# Tuning a nanobody against a Streptomyces nucleoid-associated protein

The starting design was a nanobody directed at the nucleoid-associated protein HA039_15255 from Streptomyces liangshanensis. All structures and binding outcomes described here came from computation, and none was measured.

Target sequence: MSQLLQQAQQMQAGLLAAQRELTELAIEGSAGGGAVRVTVDGALQLKHVFIAPEAADPNDTEHLARLILTATENARASARETATSALLPAIADTLTHGIRQHLDPRHPNAAQRPRPTPE

Starting nanobody: QVQLVESGGGSVQAGGSLRLSCAASGRPFSLFSMAWFRQAPGKERENVAVIHFFGGRTYYAESVKGRFTISRDNAKNTVYLQMNSLKPEDTAVYYCAATKRYRPGAPRVGDYDYWGQGTQVTVSS

A model of the two together, with the target as the first chain:
Amino acid sequence: MSQLLQQAQQMQAGLLAAQRELTELAIEGSAGGGAVRVTVDGALQLKHVFIAPEAADPNDTEHLARLILTATENARASARETATSALLPAIADTLTHGIRQHLDPRHPNAAQRPRPTPE
Amino acid sequence: QVQLVESGGGSVQAGGSLRLSCAASGRPFSLFSMAWFRQAPGKERENVAVIHFFGGRTYYAESVKGRFTISRDNAKNTVYLQMNSLKPEDTAVYYCAATKRYRPGAPRVGDYDYWGQGTQVTVSS
């Protein structure tokens, strides 16, 4: 009971830490040869849009809108890949660390503790 | 926040191999793009290789493609650079670097937020 609760709490802490780290990522996508660049974080929040003056033709705003959409999707695609590829290892590291500390006699100061009883 | 410590540098004859290691402290390591840069005397620091935080994607400078391999071990918080077929032109101080940024295009020094102190690699003729 207590062991399972500690593992769940460690997993929750690891997930919250990974979520915070995702919001610190800056992932750029571009379109129009770099004339439009969009930055999102790892949680897909839009952070910055750069538009080169040559892409801002008042006589063709539809083209600019398409470049923004393309750059945004490119940025979001990289961010989704990041969340899938990087988040799972961070969770696994947290779980491996927590399991080792609860089940492994090499827990910090474990050599100074009585031997665990087999269960 | 993040500390990077390089090791594995040294002297080697041309044609030889070395493996550099960079141990990172901080978490989560898997959310960093890791890179190796190098700086030869009298030259600007240049990128050698990058391993991004997503998709296992890598980048190599043209001068090292086919000879150098970057890899990472997230369980050990370590990034590696395997350097084969070394040439005297590879002589430099090698730096480990990390960033939470992804930008399309060639890696730049200014893209990286955290740096190690460097390890010397010397390749003699």

Residues are numbered sequentially along each chain, not by an antibody scheme. The nanobody sat across a patch of helix, loop and strand. Its CDR1 lay against the target's helical Glu21 and Ala86, while CDR2 reached the target's Leu25 and the helical stretch from Glu81 to Ser85. CDR3 met the target's Glu21 and Glu24, then ran along Ala26, Ile27 and Glu28, pairing backbone to backbone.

Each variant was made from the best design so far, called the current lead, and compared with it.

## CDR1 and the target's helices

The first variant was Pro28Val + Leu31Val. In the nanobody's CDR1, Pro28 had rested against the target's Glu21, and Leu31 against Glu21 and Ala86. The pair was expected to reduce affinity sharply and was dropped. No reliable bound arrangement emerged. Losing proline's rigidity or leucine's reach could have been responsible, but the two effects could not be separated.

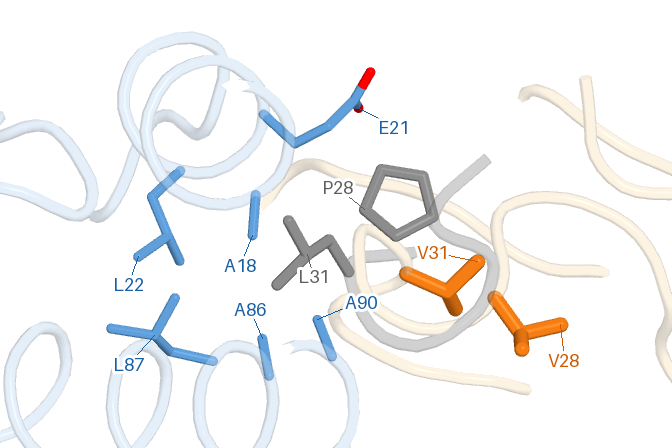
Pro28Val + Leu31Val near the target's Glu21 and Ala86, with old side chains in gray, new ones in orange and target residues in blue. The close-ups each come from a single predicted structure, whose polar contacts are dashed; only those that persist from model to model count as bonds in the text.

Ser30Leu changed a CDR1 residue that had no consistent contact with the target. This variant scored far below the current lead and could not be placed with confidence. The contacts did not explain why, although a bulky hydrophobic group may have disturbed the loop.

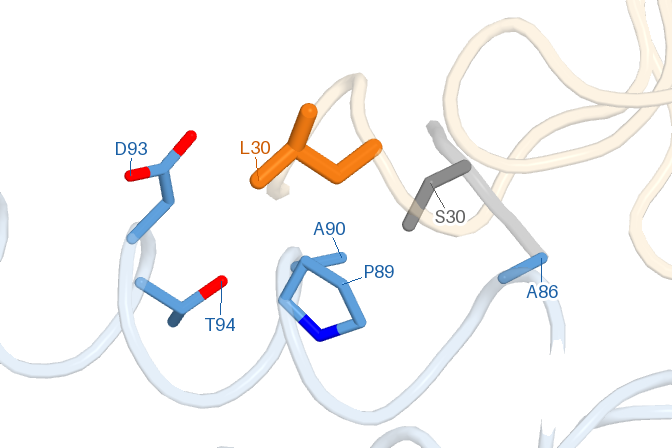
Ser30Leu with the target's Ala86, Pro89, Ala90, Asp93 and Thr94.

## CDR3 beside the target's strand

Arg103Tyr replaced a CDR3 arginine that lay against the target's Glu28. The modelled interface deteriorated badly, leaving no dependable pose, so arginine stayed. A flexible, positive side chain probably suited this acidic neighbor better than a neutral ring did.

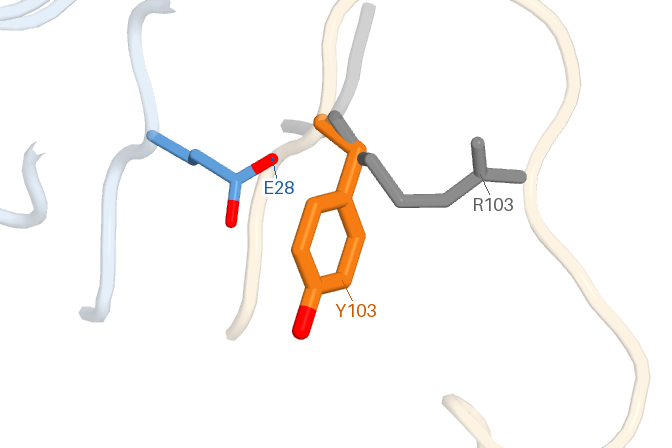
Arg103Tyr beside the target's Glu28.

## CDR2 against Leu25, Glu81 and Thr82

In CDR2, Phe53Tyr added a hydroxyl to a ring that touched the target's Leu25 and Thr82. The variant ranked lower than the current lead, and its position on the target was uncertain. A hydroxyl is costly to bury without a hydrogen-bond partner, which may have counted against it in this largely nonpolar spot.

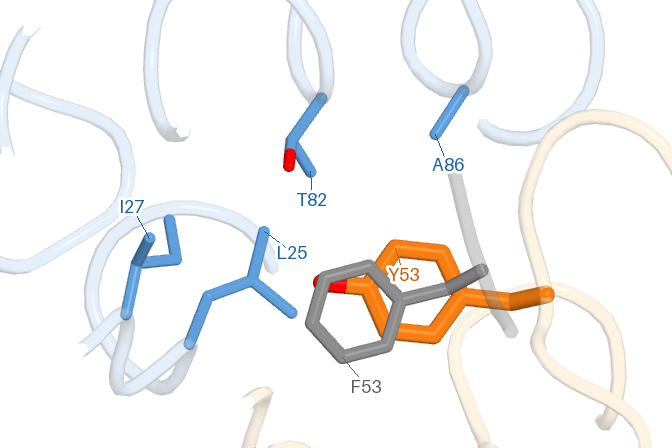
Phe53Tyr among the target's Leu25, Ile27, Thr82 and Ala86.

Phe54His + Arg57Ser altered two more CDR2 residues. Phe54 had leaned on the target's Glu81 and Thr82, and Arg57 had formed a salt bridge with Glu81. Together the edits were predicted to reduce affinity, and no trustworthy complex was obtained. The cost could have come from the more polar ring, the lost charge or both.

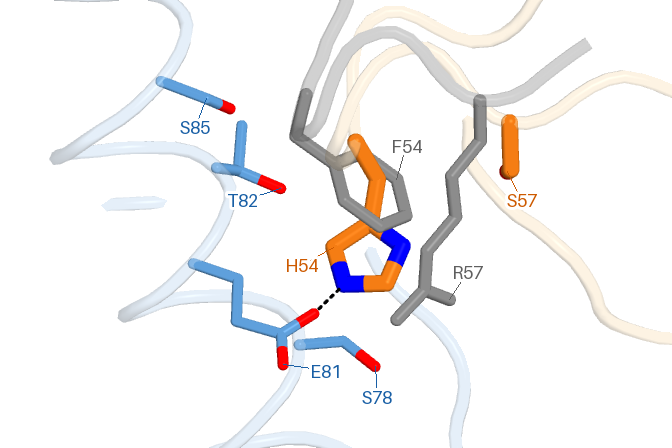
Phe54His + Arg57Ser alongside the target's Ser78, Glu81, Thr82 and Ser85.

Phe53Ile exchanged the ring that met the target's Leu25 and Thr82 for a branched aliphatic group. It scored below the current lead, which was still the starting design, and gave no clear binding pose. Taken with the tyrosine result, this suggested that the site favored a side chain both broad and nonpolar.

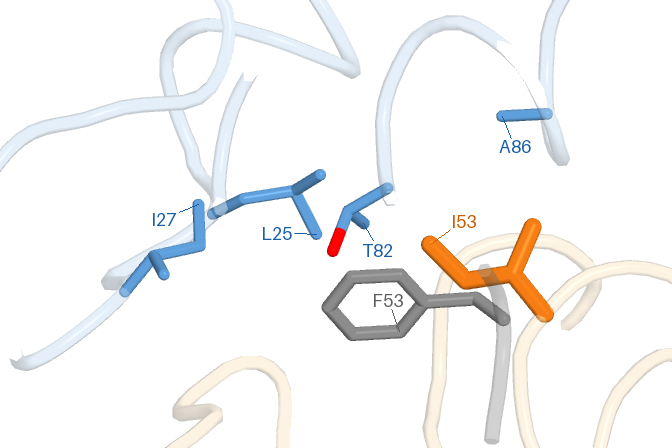
Phe53Ile with the target's Leu25, Ile27, Thr82 and Ala86.

## CDR3 at Glu21 and Glu24

Lys100Arg edited a well-connected CDR3 residue. The lysine had formed salt bridges with the target's Glu21 and Glu24, lain along Glu24 and Leu25, and made a backbone hydrogen bond with Ala26. The edit was expected to enhance affinity, and this variant became the current lead.

Arginine preserved all of those contacts, while the nanobody shifted and its Leu31 gained contact with the target's Leu25. Arginine spreads its charge over a wide group with several hydrogen-bond donors, which may have served the neighboring glutamates better. The added hydrophobic contact may also have helped.

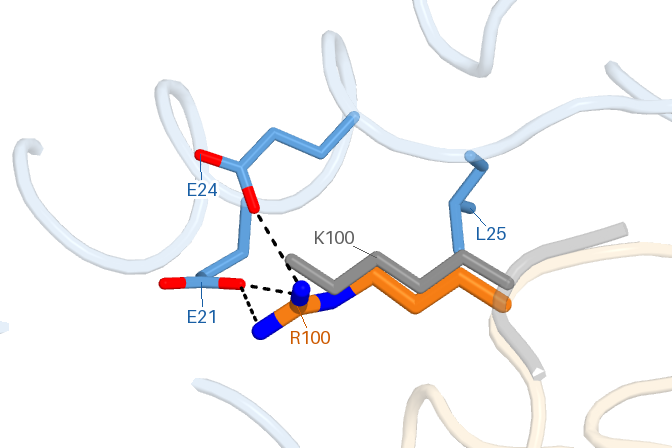
Lys100Arg facing the target's Glu21, Glu24 and Leu25.

## The loops around Ser78 and the strand

Pro28His + Phe54Thr combined edits in CDR1 and CDR2. In the current lead, Pro28 touched the target's Glu21, and Phe54 covered Ser78, Glu81 and Thr82. The variant ranked lower and was set aside.

His28 still met Glu21, but Thr54 reached only Ser78. The pose moved, bringing the nanobody's Tyr102 against Ser78 as well. Reduced coverage of the helix was a plausible cause, though neither edit was tried alone.

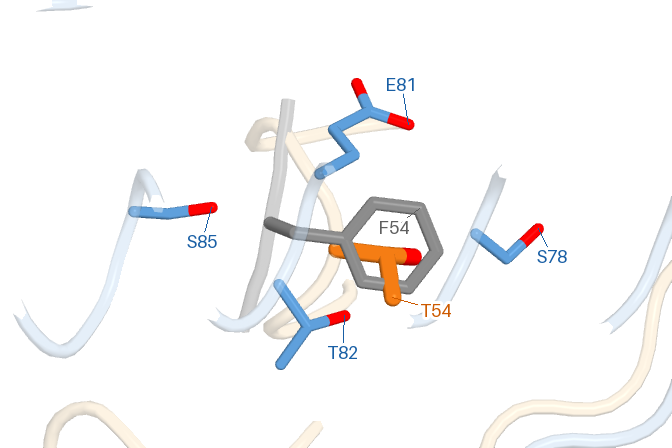
Phe54Thr next to the target's Ser78, Glu81, Thr82 and Ser85.

Tyr102Asn changed the CDR3 residue whose backbone hydrogen-bonded to the target's Ala26 and Glu28 and which also pressed against Ile27. Predicted affinity fell steeply, and the complex could no longer be modelled with confidence. Asparagine can offer the same backbone groups, so the loss pointed to the side chain. The aromatic ring probably covered Ile27 and held the paired backbones together.

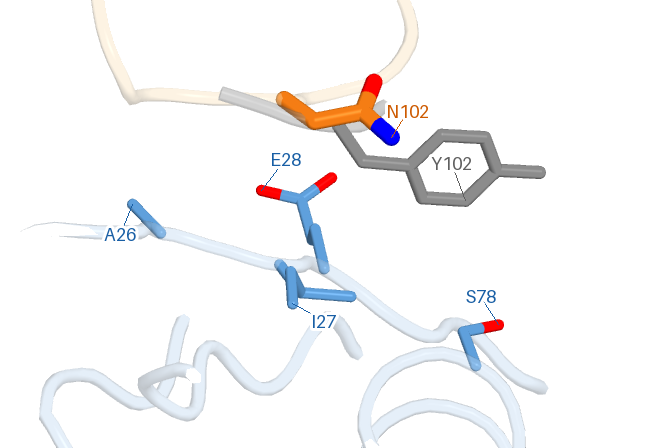
Tyr102Asn with the target's Ala26, Ile27, Glu28 and Ser78.

## CDR2 opposite Glu81

Gly55Leu put a side chain on a CDR2 residue that only grazed the target's Glu81 and Ser85. The modelled interface deteriorated, and the edit was not kept. Leucine did make contact with Glu81, and the nanobody moved. A purely hydrophobic group may have crowded the carboxylate without offering it a polar partner.

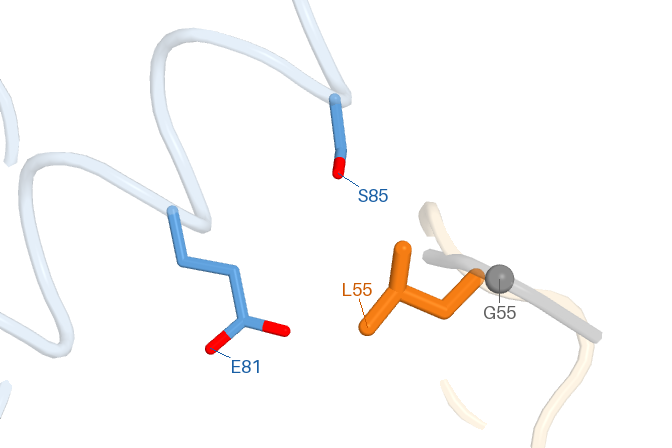
Gly55Leu near the target's Glu81 and Ser85, with the old binder laid onto the new pose.

Gly55Arg replaced the same glycine, at the fringe of the target's Glu81 and Ser85. This variant scored above the current lead and took its place, carrying Lys100Arg with it.

Arg55 lay against Glu81 and formed a salt bridge with it. As the pose adjusted, the nanobody's Arg57 lost its own bridge to Glu81, and Phe54 lost contact with the target's Thr82. The comparison with leucine suggested that charge pairing mattered more than simply filling space. Even so, the new bridge replaced an old one, so its benefit may have come from better placement.

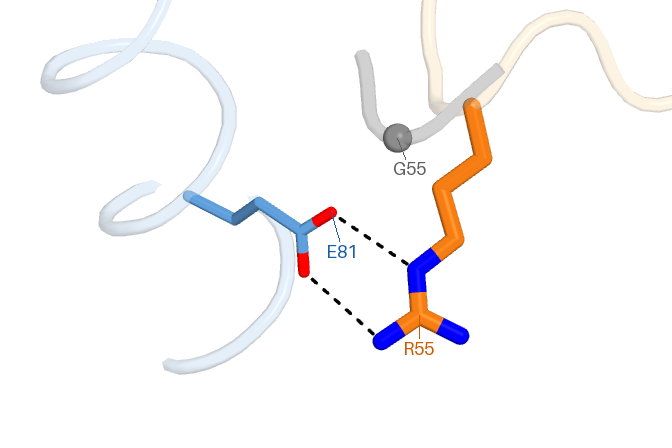
Gly55Arg beside the target's Glu81.

## The loops along Glu21 to Glu28

Arg101Ile + Tyr102Asn edited adjacent CDR3 residues. Arg101 had rested on the target's Ala26, while Tyr102 paired with the backbone of Ala26 and Glu28 and touched Ile27. The variant ranked far lower, with no credible docked structure. Tyr102Asn alone had already been very costly in an earlier lead and could account for this, so little was learned about Ile101.

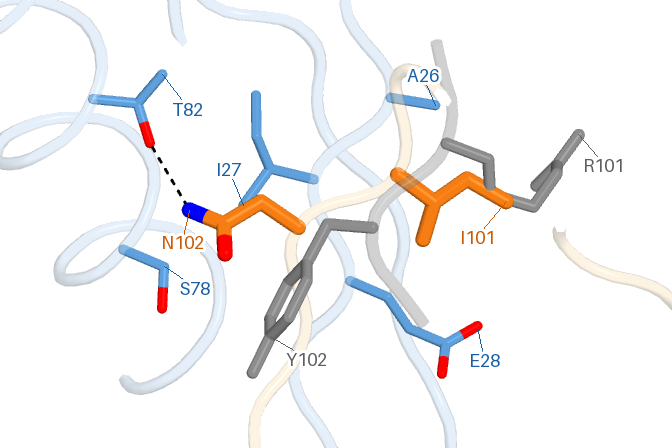
Arg101Ile + Tyr102Asn with the target's Ala26, Ile27, Glu28, Ser78 and Thr82.

Tyr102Glu placed an acid at that same position, where tyrosine met the target's Ala26, Ile27 and Glu28. A large reduction in affinity was predicted, and the pose was again unresolved. Like asparagine, glutamate lacked a broad surface for covering Ile27. Its negative charge may also have been unwelcome on this acidic patch.

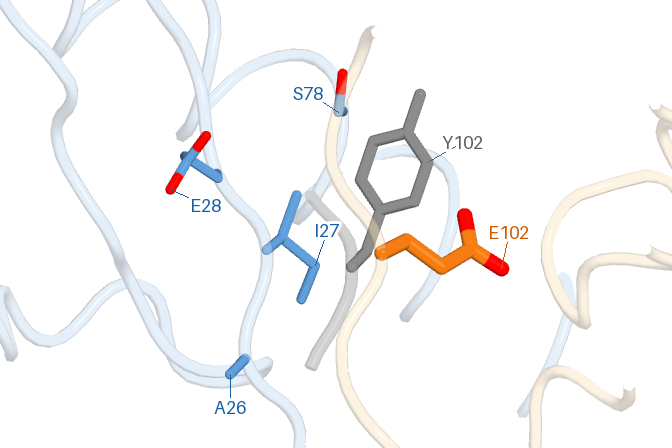
Tyr102Glu near the target's Ala26, Ile27, Glu28 and Ser78.

Phe53Val shortened the CDR2 side chain that now touched the target's Leu25, Ile27 and Thr82. It scored far below the current lead and yielded no convincing complex. Valine was probably too small to span these residues, consistent with the preference for a broad, nonpolar ring suggested by tyrosine and isoleucine.

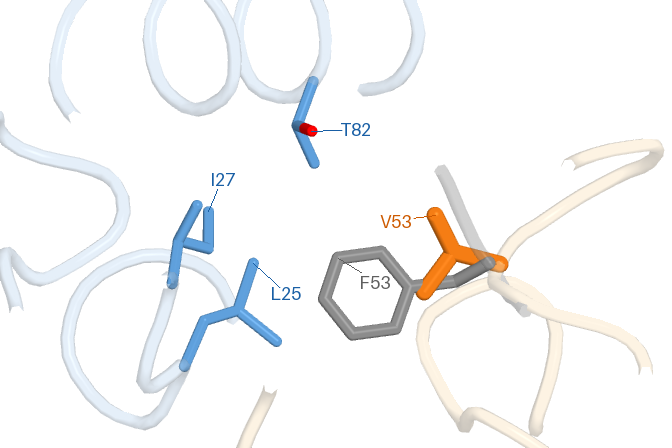
Phe53Val with the target's Leu25, Ile27 and Thr82, the variant laid onto the earlier design's pose.

Pro28Thr + Arg101Ile changed the CDR1 proline that lay against the target's Glu21 and the CDR3 arginine that lay against Ala26. The modelled interface improved, and the variant became the current lead.

Thr28 made a hydrogen bond to Glu21, and Ile101 kept the contact with Ala26. The nanobody's Arg100 no longer lay closely along the target's Glu24, but their salt bridge remained. Threonine can donate a hydrogen bond where proline cannot, and isoleucine is a reasonable match for a small nonpolar residue. Either could have supplied the gain, since neither was tested alone.

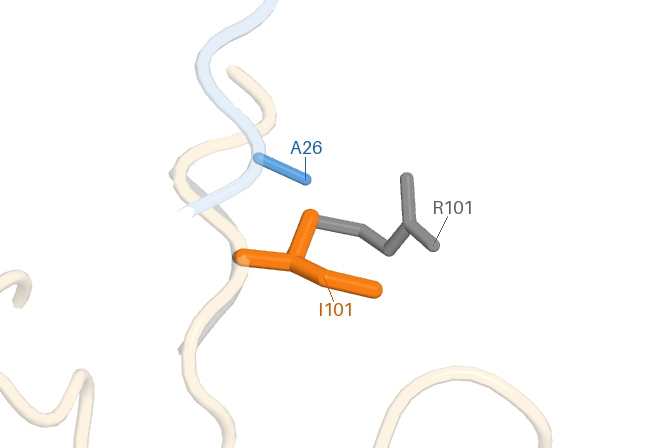
Arg101Ile against the target's Ala26.

## What the target wants from a binder

The best design overall carried Pro28Thr + Gly55Arg + Lys100Arg + Arg101Ile. It ranked far higher than the starting design, and its interface was predicted with confidence.

Final nanobody: QVQLVESGGGSVQAGGSLRLSCAASGRTFSLFSMAWFRQAPGKERENVAVIHFFRGRTYYAESVKGRFTISRDNAKNTVYLQMNSLKPEDTAVYYCAATRIYRPGAPRVGDYDYWGQGTQVTVSS

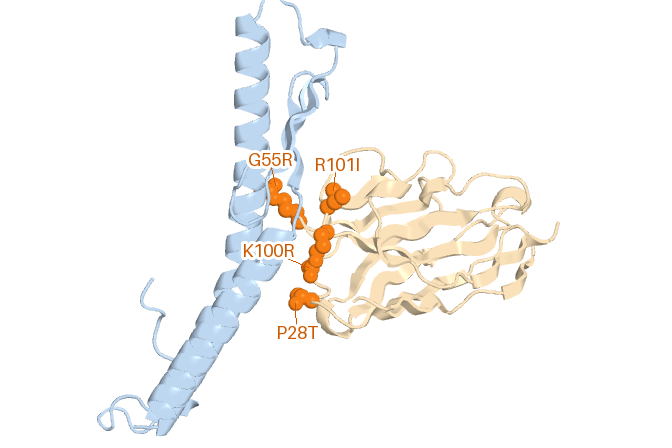
The whole final complex, with the target in pale blue, the nanobody in pale orange and the side chains that differ from the start as orange spheres.

The predictions favored positive side chains placed directly opposite the target's glutamates. Binder Arg100 paired with Glu21 and Glu24, Arg55 with Glu81, and Arg103 with Glu28. The unedited Arg27 also bridged to Glu24 in the final model. Extra positive charge would not necessarily help everywhere, because binder Arg103 and Arg108 already sat close to the target's Arg37.

Among those charges, the models favored keeping the aromatic core. Binder Phe53 covered the target's Leu25, Ile27 and Thr82, and Tyr102 combined contact with Ile27 and backbone pairing with Ala26 and Glu28. Less certain, because they were only edited in pairs, were the apparent preferences for binder Leu31 against Leu25 and Ala86, Phe54 against Ser78 and Glu81, a hydrogen-bonding Thr28 at Glu21, and a nonpolar Ile101 at Ala26.

On the binder, the predictions argued against shrinking Phe53 or adding a hydroxyl to it, replacing Tyr102 with a smaller polar or acidic residue, trading Arg103 for a neutral ring, and placing leucine at position 30 or 55.